# Designing a minibinder for an RlpA family lipoprotein

The target is a septal ring lytic transglycosylase RlpA family lipoprotein from a Bacteroidota bacterium.

Target sequence: MGSVYAQELRNTGMASTYASCDVGQPTASGEVYQSTLYTACHATLPFGTVVRVTNLRTNKSVLVTINDRFDYKTNRVIDVSNVAATELGLFENVAPLVSIEVVSTPTEETKATTPANEG

Starting minibinder: SNRNRREVRSYITFLKELIKEEDAKLVPLLFQDFQEYMAELEADGELTDEMRKEYEKIKKIYDAFMKRVAAQ

Here is the predicted structure of the unmutated complex.
């Protein structure tokens, strides 16, 4: 019961951003969090997924790449990097409500373009 | 937990501000999200009586707002 409805069709909800003390720390993907890169934290989307985030208060949008996970239970649908939050105007108004739309997903195509045996 | 209590109070603060702004589109979206959060807290055994009381107060305000909007 609890797990089925908790994560399935959420493309709208509250969003937040990273704390200043997170800069330089590894994300769940192993990439280092950098406040100036367009990245985000999501509960389930594969790392490398590109989503369009739209602030429902300002109608501003930004593209971010998922490279992190929530490692705790949360009500937020997404946490975006500091630069993305600023571009969205995420905290210009009360209630940081967003929608997200998957734009692209990582595929075997992406992995296949990485030369594994070429030094 | 203190984080859960803070999140409940954040929802309430945001709902009051959106209702004050008469945002008939976003109020129901946020309230639905709040209901889902409360259900998750209950399922996990983390919902306190204080949180229930706070929820019931804002729900009365929400219901009154939605009636008013529907009458327009």
């Amino acid at each position: 019961m609890g797990s089925v409805y908790a994560q399935e069709l959420r493309n709208t909800g509250m969003a937040s951003t990273y704390a200043s003390c997170d800069v330089g720390q590894p994300t769940a993907s192993g990439e280092v969090y950098q406040s100036t890169l367009y990245t985000a934290c999501h509960a389930t989307l594969p790392f490398g997924t590109v989503v369009r985030v739209t602030n429902l208060r300002t109608n501003k949008s930004v593209l971010v790449t998922i490279n992190d996970r929530f490692d705790y239970k949360t009500n937020r649908v997404i946490d975006v990097s500091n630069v993305a939050a600023t571009e969205l105007g995420l905290f210009e108004n009360v209630a940081p409500l967003v929608s997200i739309e998957v734009v692209s997903t990582p595929t075997e195509e992406t992995k296949a373009t990485t030369p594994a045996n070429e030094g | 937990s203190n984080r859960n209590r803070r999140e409940v109070r954040s929802y309430i603060t945001f709902l009051k501000e959106l209702i004050k702004e008469e945002d008939a589109k976003l109020v129901p979206l946020l309230f639905q999200d709040f209901q889902e959060y409360m259900a998750e807290l209950e399922a996990d055994g983390e919902l306190t009586d204080e949180m229930r009381k706070e929820y019931e107060k804002i729900k009365k305000i929400y219901d009154a707002f939605m009636k008013r909007v529907a009458a327009q």

All structures and binding outcomes here are computed predictions, not assay results.

## 1. E7L and F14N

In the binder's first helix, Glu7 forms a salt bridge with target Arg76, and Phe14 packs against target Met14, Val94, Ala95 and Pro96. How do E7L and F14N affect predicted binding?

It weakens, and no reliable complex emerges. Losing either the charge pair or the ring covering that nonpolar patch could be responsible.

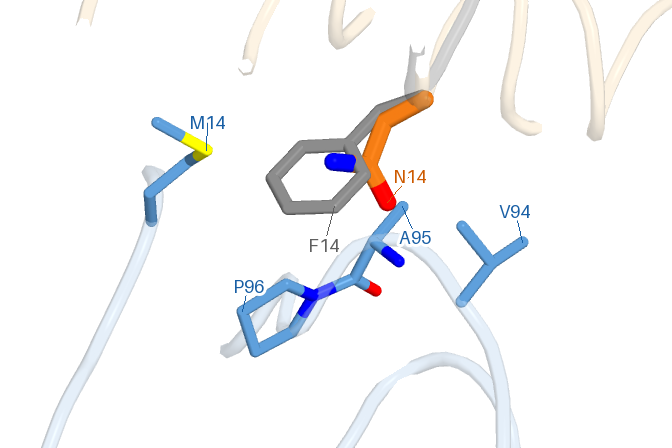
F14N, overlaid on the earlier pose, by target Met14, Val94, Ala95 and Pro96, with the old side chain gray, the new orange and target residues blue. The close-ups each come from a single predicted structure, whose polar contacts are dashed; some don't hold up in repeat predictions, and the text doesn't count them.

## 2. E17K and A43E

Binder Glu17 rests against target Val94, while Ala43, in the second helix, makes no lasting contact. Is my colleague right that E17K with A43E worsens predicted binding?

No, it is comparable, and the starting design stays. Neither new residue steadily touches the target, which may explain the tolerance. Binder Asp33 gains a hydrogen bond to target Asn75.

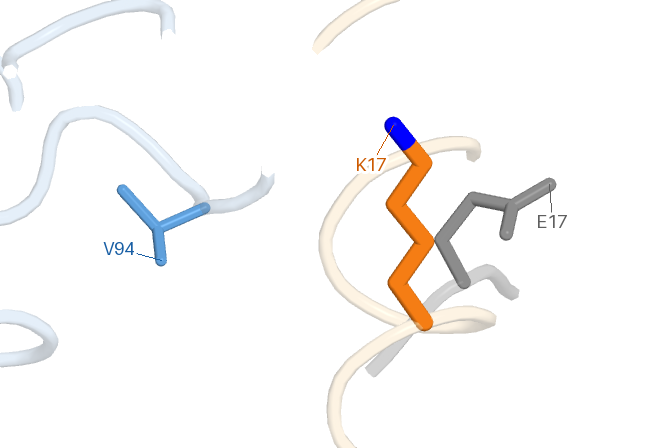
E17K beside target Val94.

## 3. Y11W and D23K

Binder Tyr11 packs against target Met14 and Asn75 and hydrogen-bonds to the latter; Asp23, in a loop, grazes target Arg57. Do Y11W and D23K tighten or loosen the predicted grip?

They loosen it, leaving the binder's placement uncertain. Tryptophan is bulkier and lacks the hydroxyl, while lysine could repel Arg57.

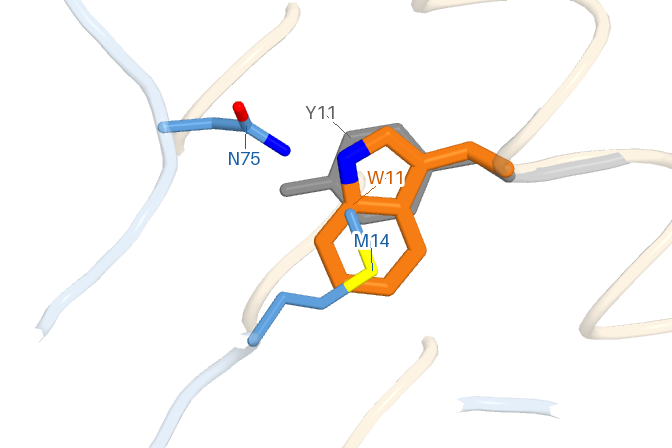
Y11W, overlaid on the earlier pose, near target Met14 and Asn75.

## 4. F14I and E17Y

Binder Phe14 and Glu17 both touch target Val94. True or false: F14I with E17Y is predicted to outperform the starting design?

False, it does worse, with no dependable pose. Branched isoleucine may cover the patch less well than a flat ring, though the added tyrosine could also interfere.

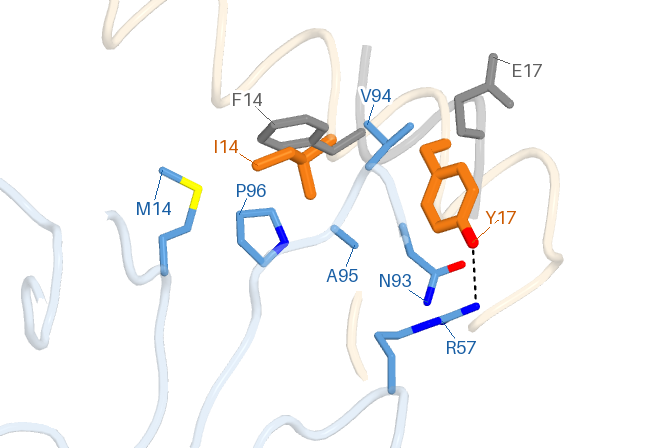
F14I and E17Y near target Met14, Arg57, Val94, Ala95 and Pro96.

## 5. D33Y and E36K

On the binder's second helix, Asp33 forms a salt bridge with target Arg10, which Glu36 also brushes. What do D33Y and E36K do to predicted affinity?

It falls, and the docking becomes unreliable. Removing both acids and adding a positive charge near Arg10 may be unfavorable, or tyrosine may be too large here.

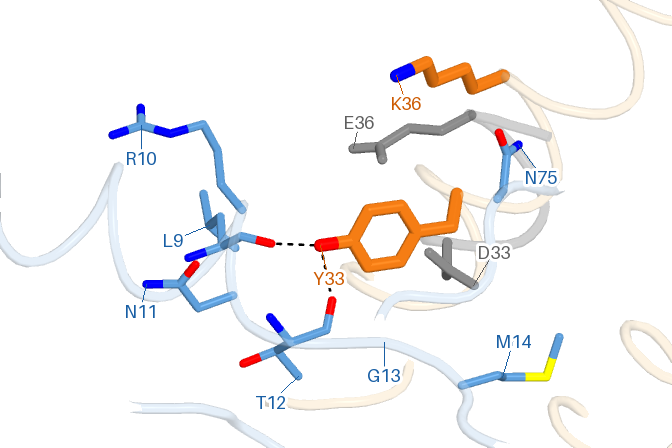
D33Y and E36K near target Leu9, Arg10, Thr12 and Asn75.

## 6. L30Q and D33N

Binder Leu30 packs against target Leu97, and Asp33 pairs with target Arg10. Are L30Q and D33N expected to weaken binding, as my colleague suspects?

No, predicted binding is similar, and neither is kept. The binder shifts: Gln30 hydrogen-bonds to the backbone of target Thr12, while Asn33 only skims target Leu9, Arg10 and Asn75. Binder Glu7 gains packing, Phe14 and Leu18 lose some, and Tyr11 loses its hydrogen bond. Gains and losses may cancel.

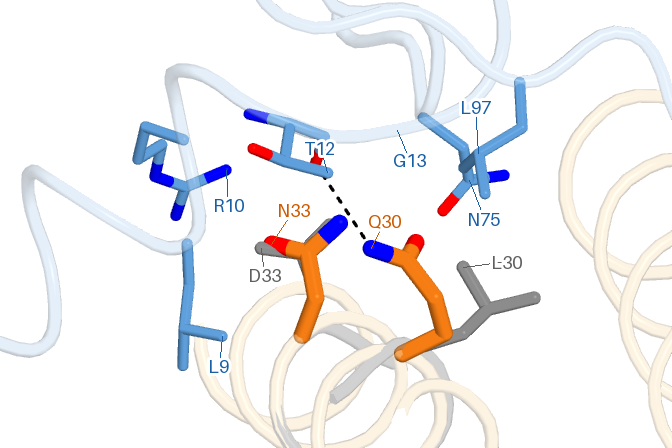
L30Q and D33N near target Arg10, Thr12 and Leu97, with the old binder overlaid on the new pose.

## 7. F14Y and A39G

Binder Phe14 covers target Met14, Val94, Ala95 and Pro96; Ala39 has no steady partner. Could you tell me whether F14Y with A39G strengthens or weakens the modelled grip?

It strengthens it, and this becomes the best design so far. Tyr14 covers the same patch and Gly39 stays clear of the target, so the contacts explain neither the gain nor which mutation supplies it.

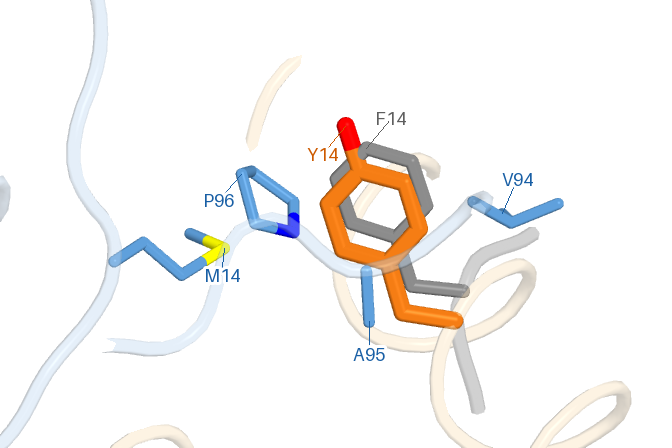
F14Y against target Met14, Val94, Ala95 and Pro96.

## 8. Y11F and E17A

Binder Tyr11 hydrogen-bonds to target Asn75, and Glu17 leans on target Val94. True or false: Y11F with E17A would beat the best design so far in predicted binding?

False, it falls short. Phe11 still packs against target Met14 and Asn75, and Ala17 still reaches Val94. The hydrogen bond disappears with the hydroxyl, making that the likelier cost.

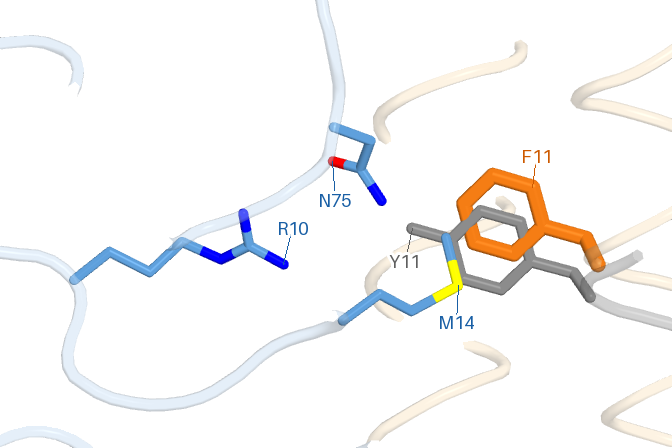
Y11F near target Arg10, Met14 and Asn75.

## 9. R3I and E40Q

Near the binder's N-terminus, Arg3 lies against target Tyr72; Glu40 makes no stable contact. What is the predicted impact of R3I and E40Q?

Binding is essentially unaffected, and neither is retained. Ile3 also packs against Tyr72, suggesting that this contact needs no charge. Gln40 adds a hydrogen bond to target Asn75 without evident net benefit.

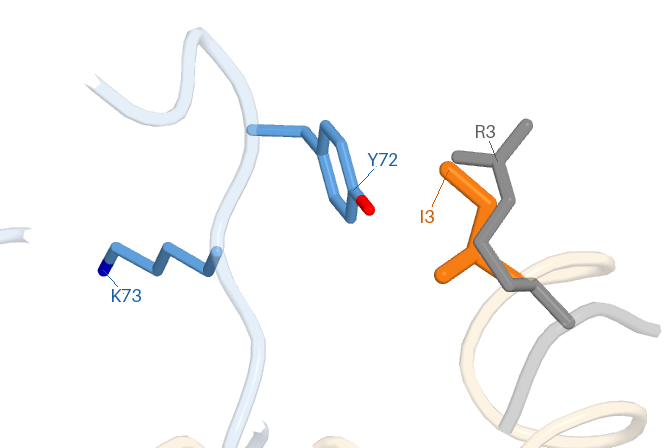
R3I beside target Tyr72 and Lys73.

## 10. Y11F and L18V

Binder Tyr11 bonds to target Asn75, while Leu18 packs against target Arg57 and Ala95. My colleague expects poorer binding from Y11F with L18V. Do the predictions agree?

Yes, it is far poorer, with no credible pose. Y11F cost less when paired with E17A, so the shorter valine probably adds damage by withdrawing packing.

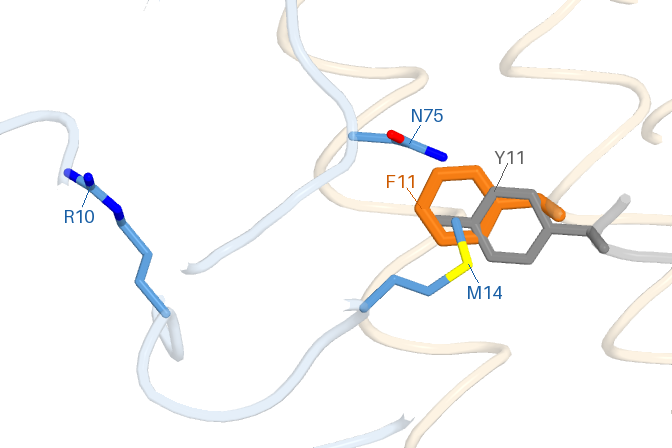
Y11F near target Arg10, Met14 and Asn75.

## 11. L30A and E36N

Binder Leu30 now packs against target Met14, and Glu36 grazes target Arg10. Would L30A and E36N firm up or relax the predicted hold?

They relax it. Ala30 only brushes target Leu97, and Asn36 loses touch. Binder Tyr14 trades target Ala95 for Leu97, Thr13 replaces Glu17 against target Val94, and Leu26 leaves Leu97. Alanine may leave a gap that this rearrangement cannot fill.

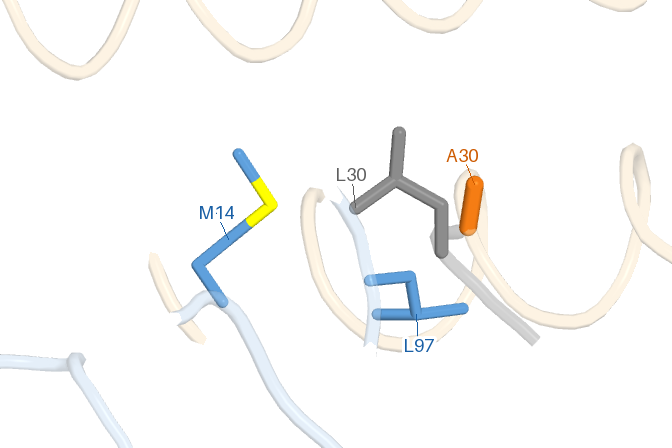
L30A near target Met14 and Leu97.

## 12. E7D and D44R

Binder Glu7 now packs against and hydrogen-bonds to target Asn75 besides pairing with Arg76; binder Asp44 pairs with target Lys73. True or false: E7D with D44R improves predicted binding?

False, it weakens, and the binder shifts. Asp7 keeps only the packing, apparently too short for the polar contacts. Arg44 lies against Lys73, probably turning attraction into repulsion.

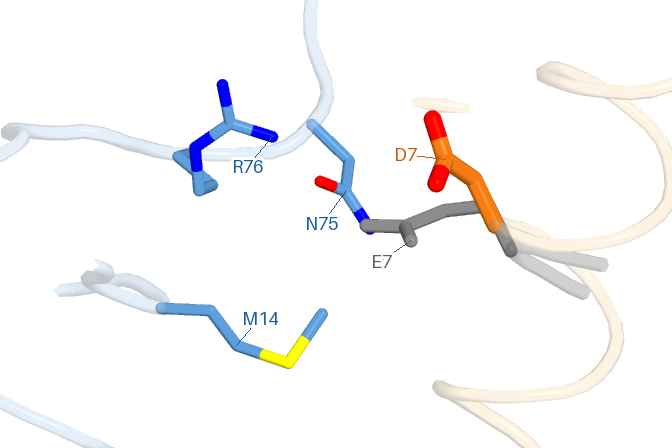
E7D near target Met14, Asn75 and Arg76.

## 13. E7L and Y14N

Binder Glu7 engages target Asn75 and Arg76, and Tyr14 covers the patch around target Val94. How does predicted affinity respond to E7L and Y14N?

It drops steeply, and no trustworthy pose remains. As in the first variant, leucine cannot form the salt bridge, and small, polar asparagine seems a poor substitute for a ring.

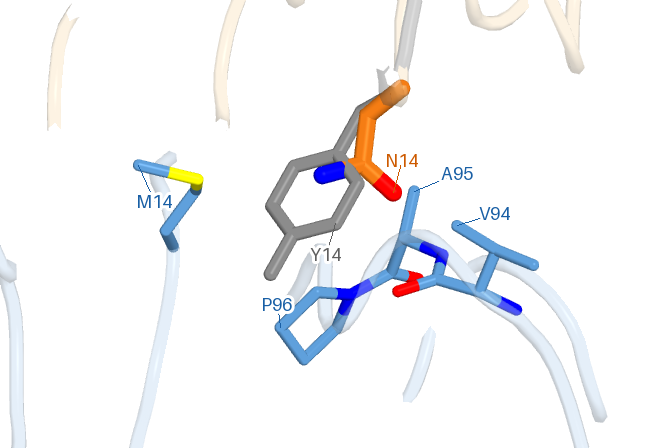
Y14N, overlaid on the earlier pose, near target Met14, Val94, Ala95 and Pro96.

## 14. Q32A and D33H

Binder Gln32 has no lasting contact, while Asp33 pairs with target Arg10. Is my colleague right to expect weaker binding from Q32A with D33H?

No, predicted binding is stronger, and both are carried forward. Ala32 packs against target Leu9. His33 packs against target Leu9, Thr12 and Gly13 and hydrogen-bonds to Thr12, including its backbone. A compact, polar ring seems to suit this strand, outweighing the lost salt bridge, though Ala32 may share the credit.

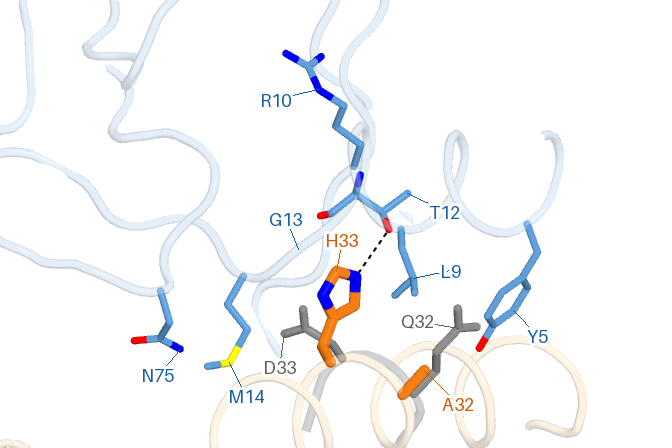
Q32A and D33H near target Leu9, Arg10, Thr12 and Gly13.

## 15. E7L and E21D

Binder Glu7 holds target Asn75 and Arg76, and Glu21 forms a salt bridge with target Arg57. Do E7L and E21D help or hurt the computed grip?

They hurt it. Asp21 preserves its salt bridge, but Leu7 merely packs against Asn75, which binder Tyr37 stops touching. The lost polar contacts at position 7 are the likelier cause.

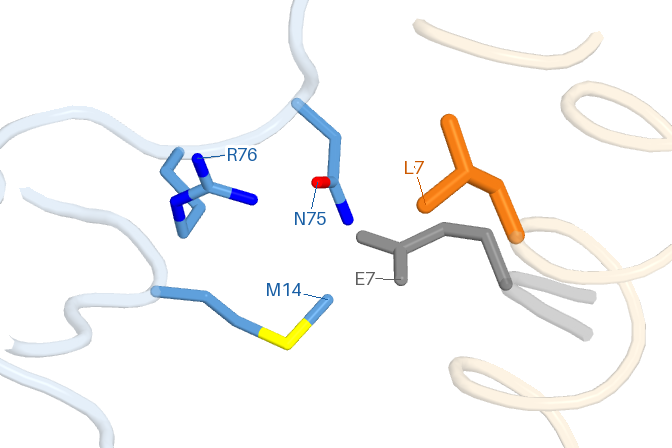
E7L near target Met14, Asn75 and Arg76.

## 16. E7K and Y14N

Binder Glu7 pairs with target Arg76, and Tyr14 spans target Met14, Val94, Ala95 and Pro96. True or false: E7K with Y14N is predicted to surpass the best design so far?

False, it is much worse. Lys7 only skims target Lys73, Thr74 and Asn75, and Asn14 retains just Ala95. A positive charge probably suits this basic loop poorly, and most of the ring's packing is gone.

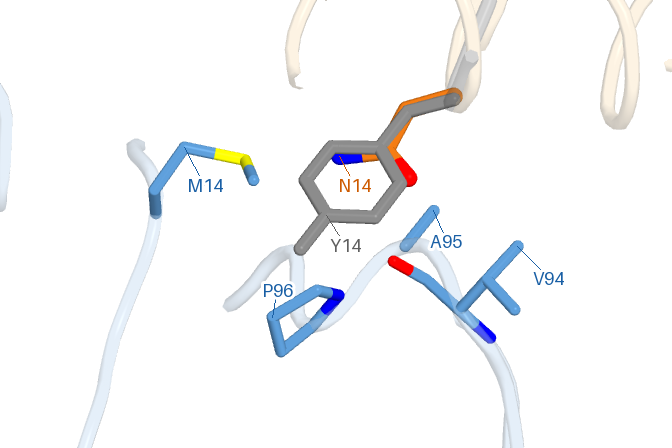
Y14N near target Met14, Val94, Ala95 and Pro96.

## 17. E17L and Y37F

Binder Glu17 touches target Val94, and Tyr37 is modelled against target Asn75 in the best design so far. What effect do E17L and Y37F have on predicted binding?

It strengthens, and both are kept. Phe37 still packs against Asn75, while Leu17 makes no steady contact. Binder Asp23 gains a salt bridge with target Arg57, Leu29 reaches target Leu97, and the His33 backbone hydrogen-bonds to Asn75, which Glu7 releases. The benefit may be indirect, and neither mutation can be singled out.

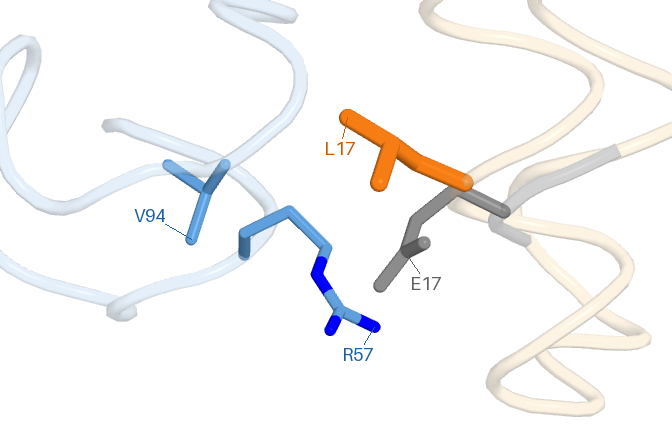
E17L near target Arg57 and Val94.

## 18. Y11L and D23Y

Binder Tyr11 packs against target Met14 and hydrogen-bonds to Asn75; binder Asp23 pairs with target Arg57. Would Y11L with D23Y lower predicted affinity, as my colleague believes?

Yes, greatly, and no convincing complex forms. Leucine cannot make the hydrogen bond, nor tyrosine the salt bridge, so both may contribute.

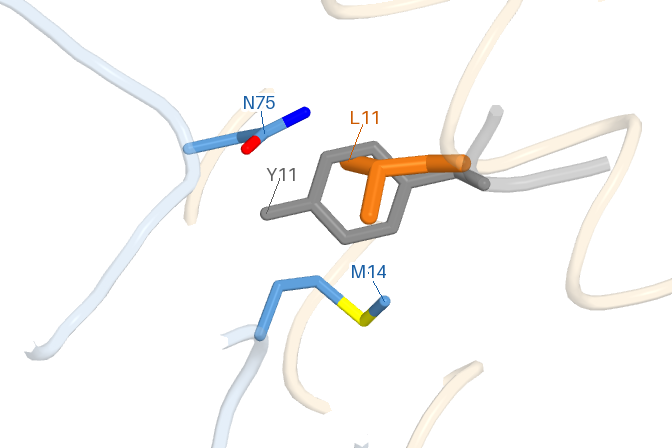
Y11L near target Met14 and Asn75.

## What does this target want from a binder?

The best design overall is variant 17, carrying F14Y, E17L, Q32A, D33H, Y37F and A39G. Its interface is confidently modelled, and it is predicted to bind far better than the start.

Final minibinder: SNRNRREVRSYITYLKLLIKEEDAKLVPLLFAHFQEFMGELEADGELTDEMRKEYEKIKKIYDAFMKRVAAQ

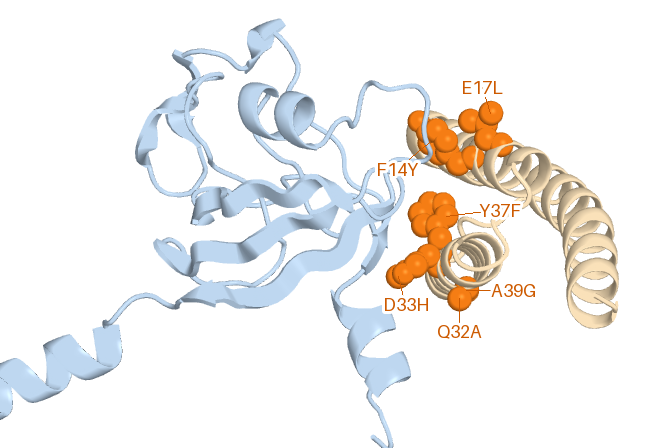
The final complex, with the target pale blue, the binder pale orange and side chains changed from the start as orange spheres.

The predictions favor an aromatic ring at binder position 14, over target Met14, Val94, Ala95 and Pro96, and tyrosine at 11 to hydrogen-bond with target Asn75. Binder leucines 18, 26, 29 and 30 extend the packing around target Arg57, Ala95, Leu97 and Met14. Histidine at 33 combines packing with hydrogen bonds to target Thr12, and binder Phe37 rests against Asn75.

They also favor acids facing the target's basic loops: binder Glu7 opposite Arg76, Glu21 and Asp23 opposite Arg57, and Asp44 opposite Lys73. Binder positions 3, 17, 40 and 43 appear more tolerant.

Mutations came in pairs, so individual blame is inferred, but the predictions argue against replacing Glu7 or Tyr11, removing the ring at 14, shrinking Leu18 to valine or Leu30 to alanine, and placing positive charges beside the target's arginines and lysines.